The surface this nanobody covers, on an antibiotic biosynthesis monooxygenase from Pseudomonadota, brings together a helical stretch, neighbouring strands and a loop. It offers aromatic rings, charged side chains and backbone groups available for hydrogen bonding. All structures here are computed models of the complex, and all outcomes are predictions drawn from them, not measurements.

Target sequence: MFLAMNRFQVIKDKAGDFEAMWLGRDSDLPNNPGFVEFRLLRGPEHEDYILYASHTFWESEADFVTWTKSESFRKAHKNAGKASDPVTIGHPNFESFETLQTIGKSGG

Starting nanobody: EVQLLESGGGEVQPGGSLRLSCAASGFTLDDAFVSWYRQAPGKQREWVSTIWPGGQAYYAESVKGRFTISRDNAKNTLYLQMSSLRAEDTAVYYCAKPRRATNSKDVDELAYWGQGTLVTVKP

Predicted starting complex, target first:
């Protein structure tokens, strides 16, 4: 399983706008082949920003790459970096990870 | 084997333009994160720009609005179009491909690098 992770430095007084933008969207993400799960995460507050992260799990890196080349991706990111009143400091940091182990809750 | 070969450097007057090329082999450019970096004499290497699979592009603040990263997938070649060049843009320019998908500025140890191409902006 492949993890695509973005970390966002969200301007403190814009945190409500950032959350509203994500939580109010009608995402096409679940319709993409190989999509597994998405999580939007609120992290710690720093002096000049609040850290947020997105975790997107894909069955494979190839599925992620295919998504980044898709019209679905292009539509979701068409206004990236063009806002006259930005919500984040700079662009998100993108990192990727190969899952080496998954341990679930003991099921009974 | 992954190889990157930069070309297009040279001397230019302030305010001038240059287009750098990076011929890639051993991987499909359209499937990768690929970046330009530069290193001025006596300074640390600095990130310039990154392009994602599918074409989304990001720039360092110092070059935003003056430089454009692009690629030609048919030729498997990455480009950096530089305009409004200044003396502080004088550097050796490198293209780089990280081993793992990332837009991180600190990818240098495990990335594949080209040999570099020198850009000199005359004083």
């Amino acid at each position: 399983m492949f993890l695509a992770m973005n970390r966002f430095q969200v301007i403190k007084d814009k945190a409500g706008d950032f959350e509203a933008m994500w939580l109010g969207r009608d995402s096409d993400l679940p319709n993409n082949p190989g999509f597994v799960e998405f999580r939007l995460l609120r992290g710690p507050e720093h002096e000049d920003y609040i850290l947020y992260a997105s975790h997107t799990f894909w069955e494979s890196e190839a599925d992620f790459v295919t998504w980044t080349k898709s019209e679905s991706f292009r539509k979701a990111h068409k206004n990236a970096g063009k806002a006259s009143d930005p919500v984040t400091i700079g662009h998100p940091n993108f990192e990727s990870f190969e899952t080496l182990q998954t341990i679930g809750k003991s099921g009974g | 084997e992954v190889q990157l070969l930069e070309s297009g450097g040279g001397e230019v007057q302030p305010g001038g333009s240059l287009r750098l090329s990076c011929a890639a082999s051993g991987f499909t450019l359209d499937d990768a994160f690929v970046s330009w970096y530069r290193q001025a004499p006596g300074k640390q290497r600095e990130w310039v720009s990154t392009i994602w699979p599918g074409g989304q592009a990001y720039y360092a603040e110092s070059v935003k609005g003056r430089f454009t990263i692009s690629r030609d997938n048919a030729k498997n070649t990455l480009y950096l179009q530089m305009s409004s060049l200044r003396a502080e843009d004088t550097a050796v320019y490198y293209c780089a491909k990280p081993r793992r998908a990332t837009n991180s500025k600190d990818v240098d140890e495990l990335a594949y690098w080209g040999q570099g191409t020198l850009v000199t902006v005359k004083p």

Numbering runs sequentially along each chain. At the start, the binder's Asp30 and Asp31, in its first binding loop (CDR1), form salt bridges with the target's Lys69. CDR2 meets the target's Phe73, His91 and Phe94, while CDR3 hydrogen-bonds to its Pro92, Phe94 and Ser96. Each mutant is built from the running best and compared with it.

Q: The binder's Gln56, in CDR2, grazes the target's Phe73, His77 and Ala80. Its Asn103, in CDR3, rests against target Phe94 and hydrogen-bonds to the backbone there and at Pro92. What do Q56L and N103Y do?

A: Predicted affinity rises, making this mutant the running best. Leu56 settles against the target's Phe73 and His77, plausibly because a nonpolar side chain suits those rings. Tyr103 loses the side-chain hydrogen bonds but keeps the packing and backbone pairing with Phe94.

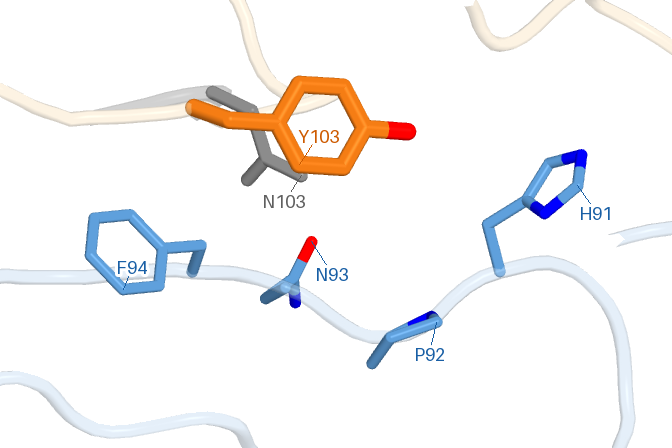
N103Y beside the target's His91, Pro92, Asn93 and Phe94, with the old side chain gray, the new one orange and target residues blue. In every panel, a dashed line is a polar contact in that particular model; the text counts only contacts that most of the models share.

Q: In CDR2, Trp52 lies against the target's Phe73 and Phe94, while CDR3's Thr102 skims target Phe94 and Glu95. What follows from W52Y and T102L?

A: The modelled interface deteriorates sharply. Tyr52 hardly reaches Phe94, and although Leu102 finds the target's Phe97, binder Tyr103 loses its backbone pairing. The smaller ring probably cannot span the aromatic patch, though either replacement could be responsible.

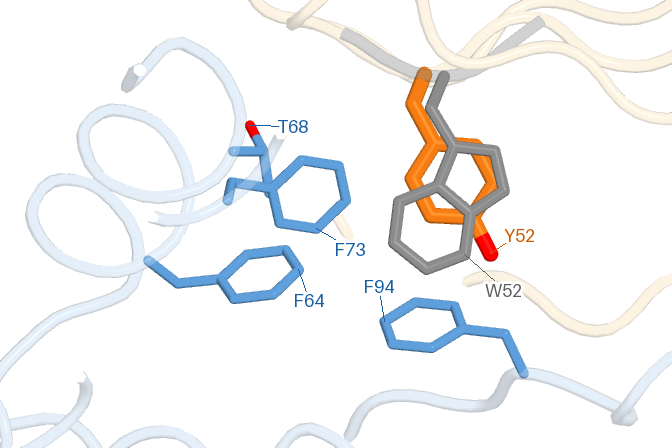
W52Y among the target's Phe64, Thr68, Phe73 and Phe94.

Q: Gly54 in CDR2 brushes the target's Thr68 and Lys69, and binder Tyr103 leans on target Phe94. How do G54D and Y103M fare?

A: Predicted affinity falls. Asp54 contacts the target's Thr68 and Phe73, and Met103 shifts its packing to target His91. A carboxylate beside a nonpolar ring may be costly, as may reduced contact with Phe94.

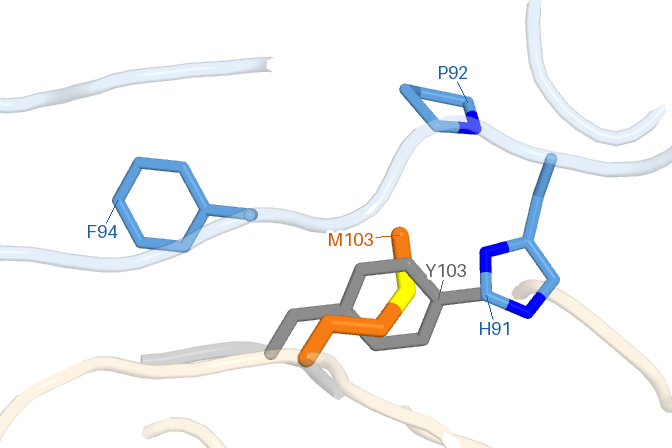
Y103M with the target's His91, Pro92 and Phe94.

Q: With the binder's Tyr103 still against target Phe94, what does reverting it through Y103N do?

A: Predicted affinity holds about level, and the running best keeps tyrosine. Asn103 recovers its hydrogen bonds to the target's Pro92 and Phe94 backbone. Since the two residues perform alike, the earlier gain likely came from Q56L.

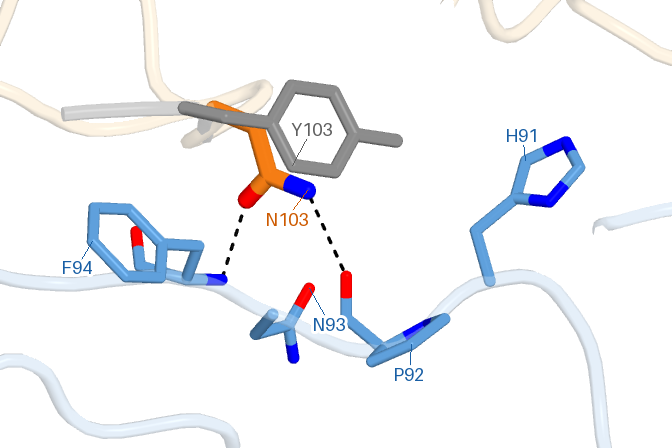
Y103N beside the target's His91, Pro92, Asn93 and Phe94.

Q: Ala101 in CDR3 hydrogen-bonds through its backbone to the target's Ser96. What if A101P accompanies that same Y103N reversion beside target Phe94?

A: The modelled interface improves, and both replacements enter the running best. Pro101 nestles among the target's Phe2, Glu61, Phe94 and Ser96 while pairing with the Ser96 backbone, and binder Pro53 gains contact with target Val65 and Lys69. Y103N alone was neutral, so proline appears responsible, perhaps by filling space and stiffening the loop.

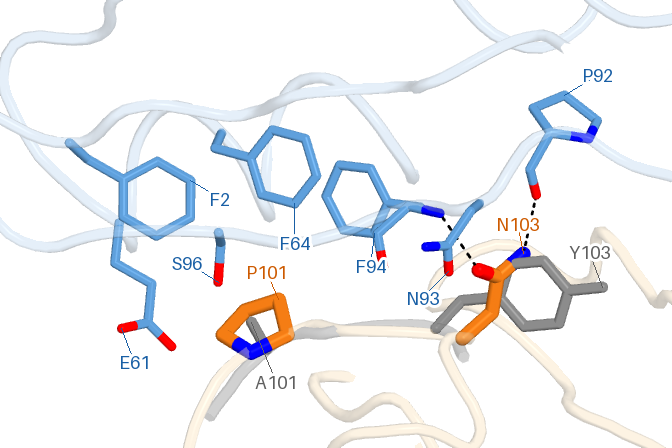
A101P and Y103N with the target's Phe2, Glu61, Pro92, Phe94 and Ser96.

Q: The binder's Pro101 now occupies that niche, while Tyr59 in CDR2 only grazes the target's His91. What comes of Y59D and P101N?

A: Predicted affinity falls steeply. Asp59 has no lasting target contact, and Asn101 trades proline's packing for a hydrogen bond to the target's Glu61, probably a poor exchange.

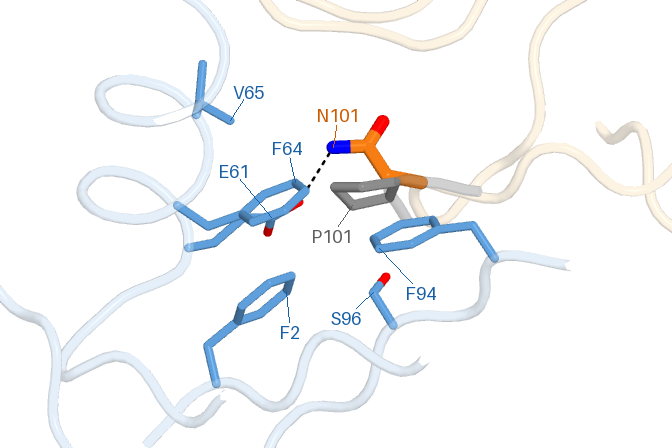
P101N among the target's Phe2, Glu61, Phe64, Val65, Phe94 and Ser96.

Q: What about P101N alone, replacing the ring that touches the target's Phe2, Glu61, Phe94 and Ser96?

A: Again there is a large fall in predicted affinity, so this replacement is enough to do the damage. The hydrogen bond to Glu61 reappears, but a polar amide seems ill suited to a niche lined with phenylalanines.

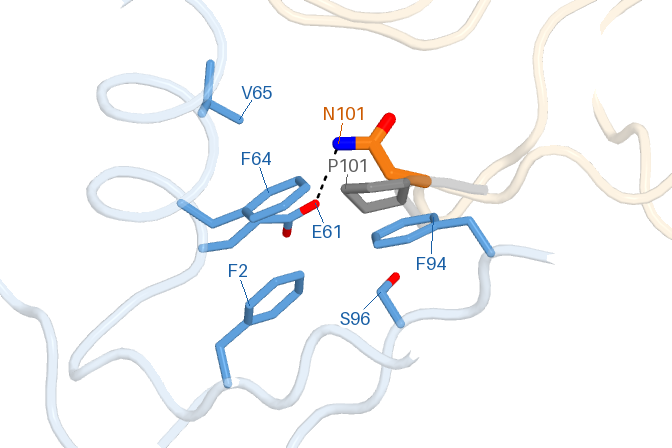
P101N with the target's Phe2, Glu61, Phe94 and Ser96.

Q: Pro53 in CDR2 rests on the target's Val65 and Lys69, and binder Asn103 bonds to the target backbone at Pro92 and Phe94. Where do P53E and N103W lead?

A: The modelled interface deteriorates badly. The mutant cannot be placed reliably on the target, so there are no trustworthy contacts to explain why.

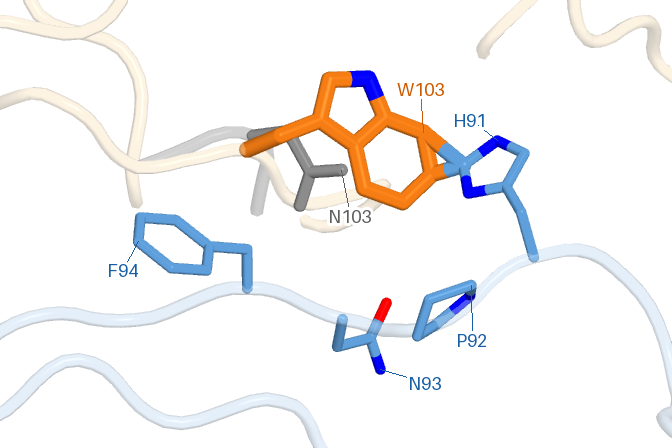
N103W near the target's His91, Pro92, Asn93 and Phe94.

Q: The binder's Pro101 and Asn103 both touch target Phe94. What happens with P101Y and N103M?

A: Predicted affinity is little changed, and the running best stands. Tyr101 reaches the target's Phe2, Glu61, Phe64 and Val65, Met103 meets target His91, and both keep their backbone pairing. The niche apparently accepts a larger ring, though one replacement could be offsetting the other.

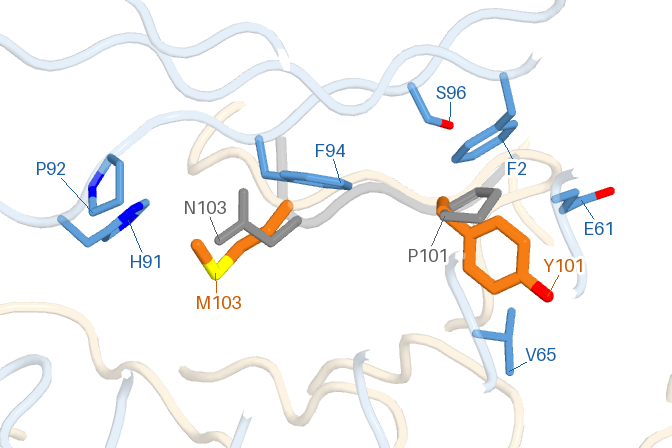
P101Y and N103M with the target's Phe2, Glu61, Val65, His91 and Phe94.

Q: The binder's Trp52 covers the target's Thr68, Phe73 and Phe94, while Ser104 in CDR3 skims target Asn93, Phe94 and Glu95. What do W52V and S104K bring?

A: They bring a fall in predicted affinity. Lys104 forms a salt bridge with Glu95, but Val52 makes no stable contact. Losing tryptophan's broad face likely outweighs the new charge pair.

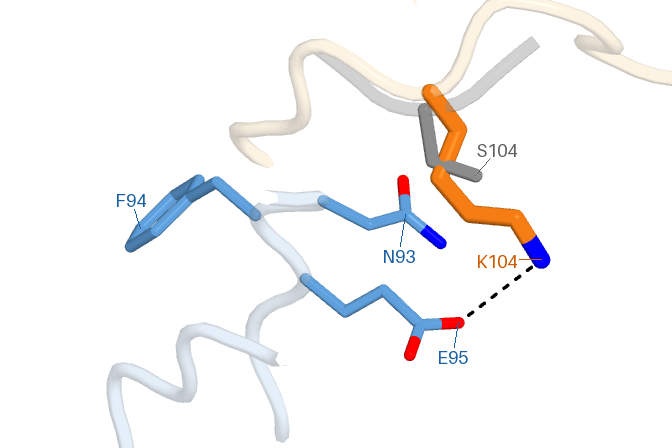
S104K beside the target's Asn93, Phe94 and Glu95.

Q: In CDR3, Thr102 hydrogen-bonds to the backbone of target Phe94, and Val107 has no regular partner on the target. How do T102N and V107R compare?

A: The modelled interface comes out roughly even, and neither is kept. Asn102 only brushes the target's Phe94 and Glu95, and Arg107 stays unengaged. Threonine's hydrogen bond seems dispensable.

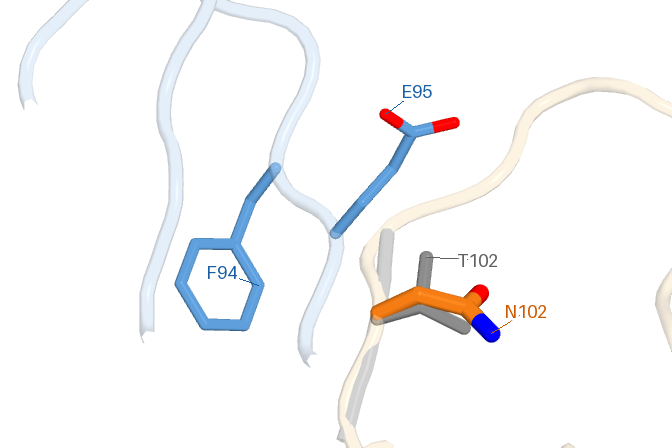
T102N next to the target's Phe94 and Glu95.

Q: The binder's Asp30 pairs with the target's Lys69, and Tyr58 in CDR2 sits against target His91. What is the effect of D30W and Y58I?

A: Predicted affinity hardly moves, leaving the running best in place. Trp30 lies along Lys69, and Ile58 still meets His91. Packing against lysine's long side chain may compensate for the lost salt bridge.

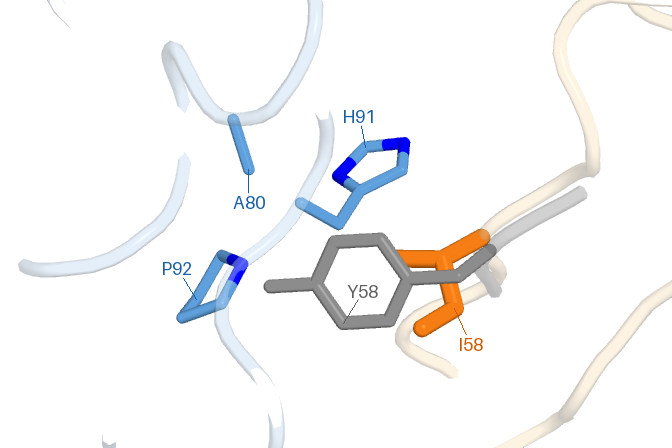
Y58I with the target's Ala80, His91 and Pro92.

Q: And Y58N alone, at that same contact with the target's His91?

A: Predicted affinity rises, and Asn58 joins the running best. It too touches His91, while binder Trp52 loses contact with target Thr68. These contacts do not explain the gain.

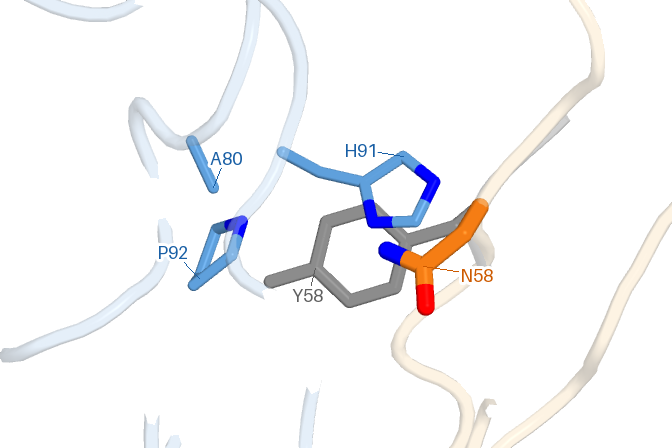
Y58N with the target's Ala80, His91 and Pro92.

Q: The binder's Ser104 makes glancing contact with the target's Asn93 and Phe94. What does S104N do?

A: The modelled interface is about as good as before, so serine stays. Asn104 hydrogen-bonds to the target's Glu95, which may merely replace bonds both groups made with water.

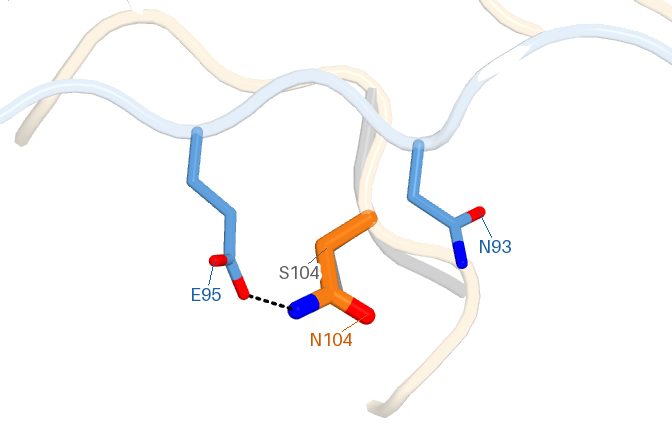
S104N beside the target's Asn93 and Glu95.

Q: The binder's Asn103 lies against target Phe94 and bonds to the backbone there and at Pro92. How does N103H fare?

A: Predicted affinity falls a long way. His103 retains only the backbone pairing with Phe94, and the binder's framework Trp47 loses contact with target His91. Losing both side-chain bonds and Phe94 packing may be the cost, since tyrosine kept that packing and was tolerated. Methionine also lost both, but found His91 instead.

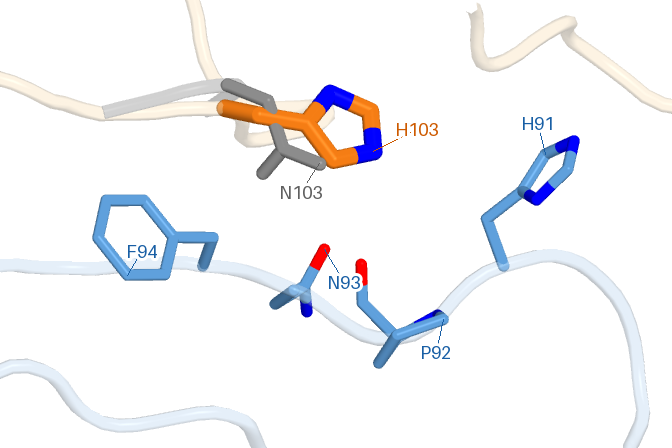
N103H near the target's His91, Pro92, Asn93 and Phe94.

Q: The binder's Pro53 touches the target's Val65 and Lys69, and its Pro101 fills the niche by target Phe2 and Phe94. What results from P53L and P101L?

A: The modelled interface deteriorates. Leu53 contacts the target's Val65 and Thr68, while Leu101 meets target Glu61 and Phe64 but leaves Phe2 and Phe94. Binder Asp30 also loses its salt bridge. Shape or rigidity may matter beyond nonpolar character, though the two replacements cannot be separated.

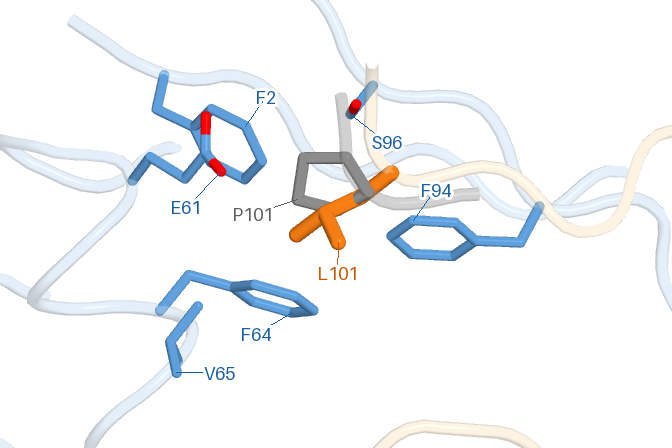
P101L among the target's Phe2, Glu61, Phe64, Val65, Phe94 and Ser96.

The overall best design carries Q56L, Y58N and A101P, with Asn103 restored, and its predicted affinity is far above that of the start.

Final nanobody: EVQLLESGGGEVQPGGSLRLSCAASGFTLDDAFVSWYRQAPGKQREWVSTIWPGGLANYAESVKGRFTISRDNAKNTLYLQMSSLRAEDTAVYYCAKPRRPTNSKDVDELAYWGQGTLVTVKP

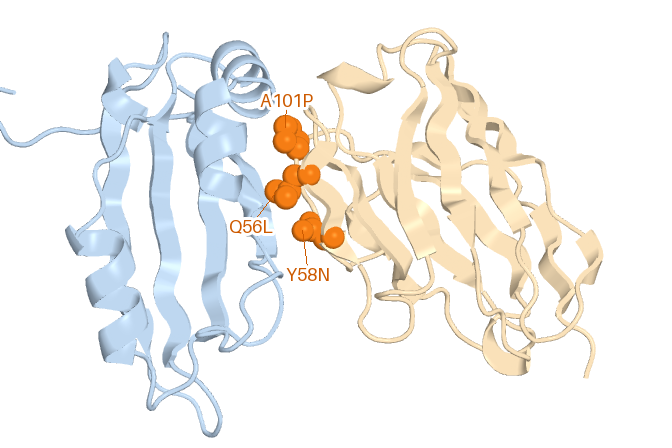
The whole final complex, with the target pale blue, the binder pale orange and side chains that differ from the start as orange spheres.

The predictions favor a binder that covers this target's phenylalanines while hydrogen-bonding along its strand. In CDR2, that means a broad aromatic residue, Trp52, across the target's Phe73 and Phe94, a nonpolar Leu56 against Phe73, and Asn58 beside target His91. In CDR3, they favor Pro101 in the niche by target Phe2, and Asn103 bonding to the target backbone at Pro92 and Phe94, with tyrosine a comparable option at 103 where tested. The acidic CDR1 residues pair with target Lys69, though binder positions 30, 102, 104 and 107 appear to allow some variation.

The clearest things to avoid in the binder are asparagine at 101 and histidine at 103. Mutants that shrink Trp52 or replace Pro53 also lose predicted affinity, although each carries a second replacement. In these models, a new hydrogen bond or salt bridge is seldom worth giving up close packing against the target's aromatic rings.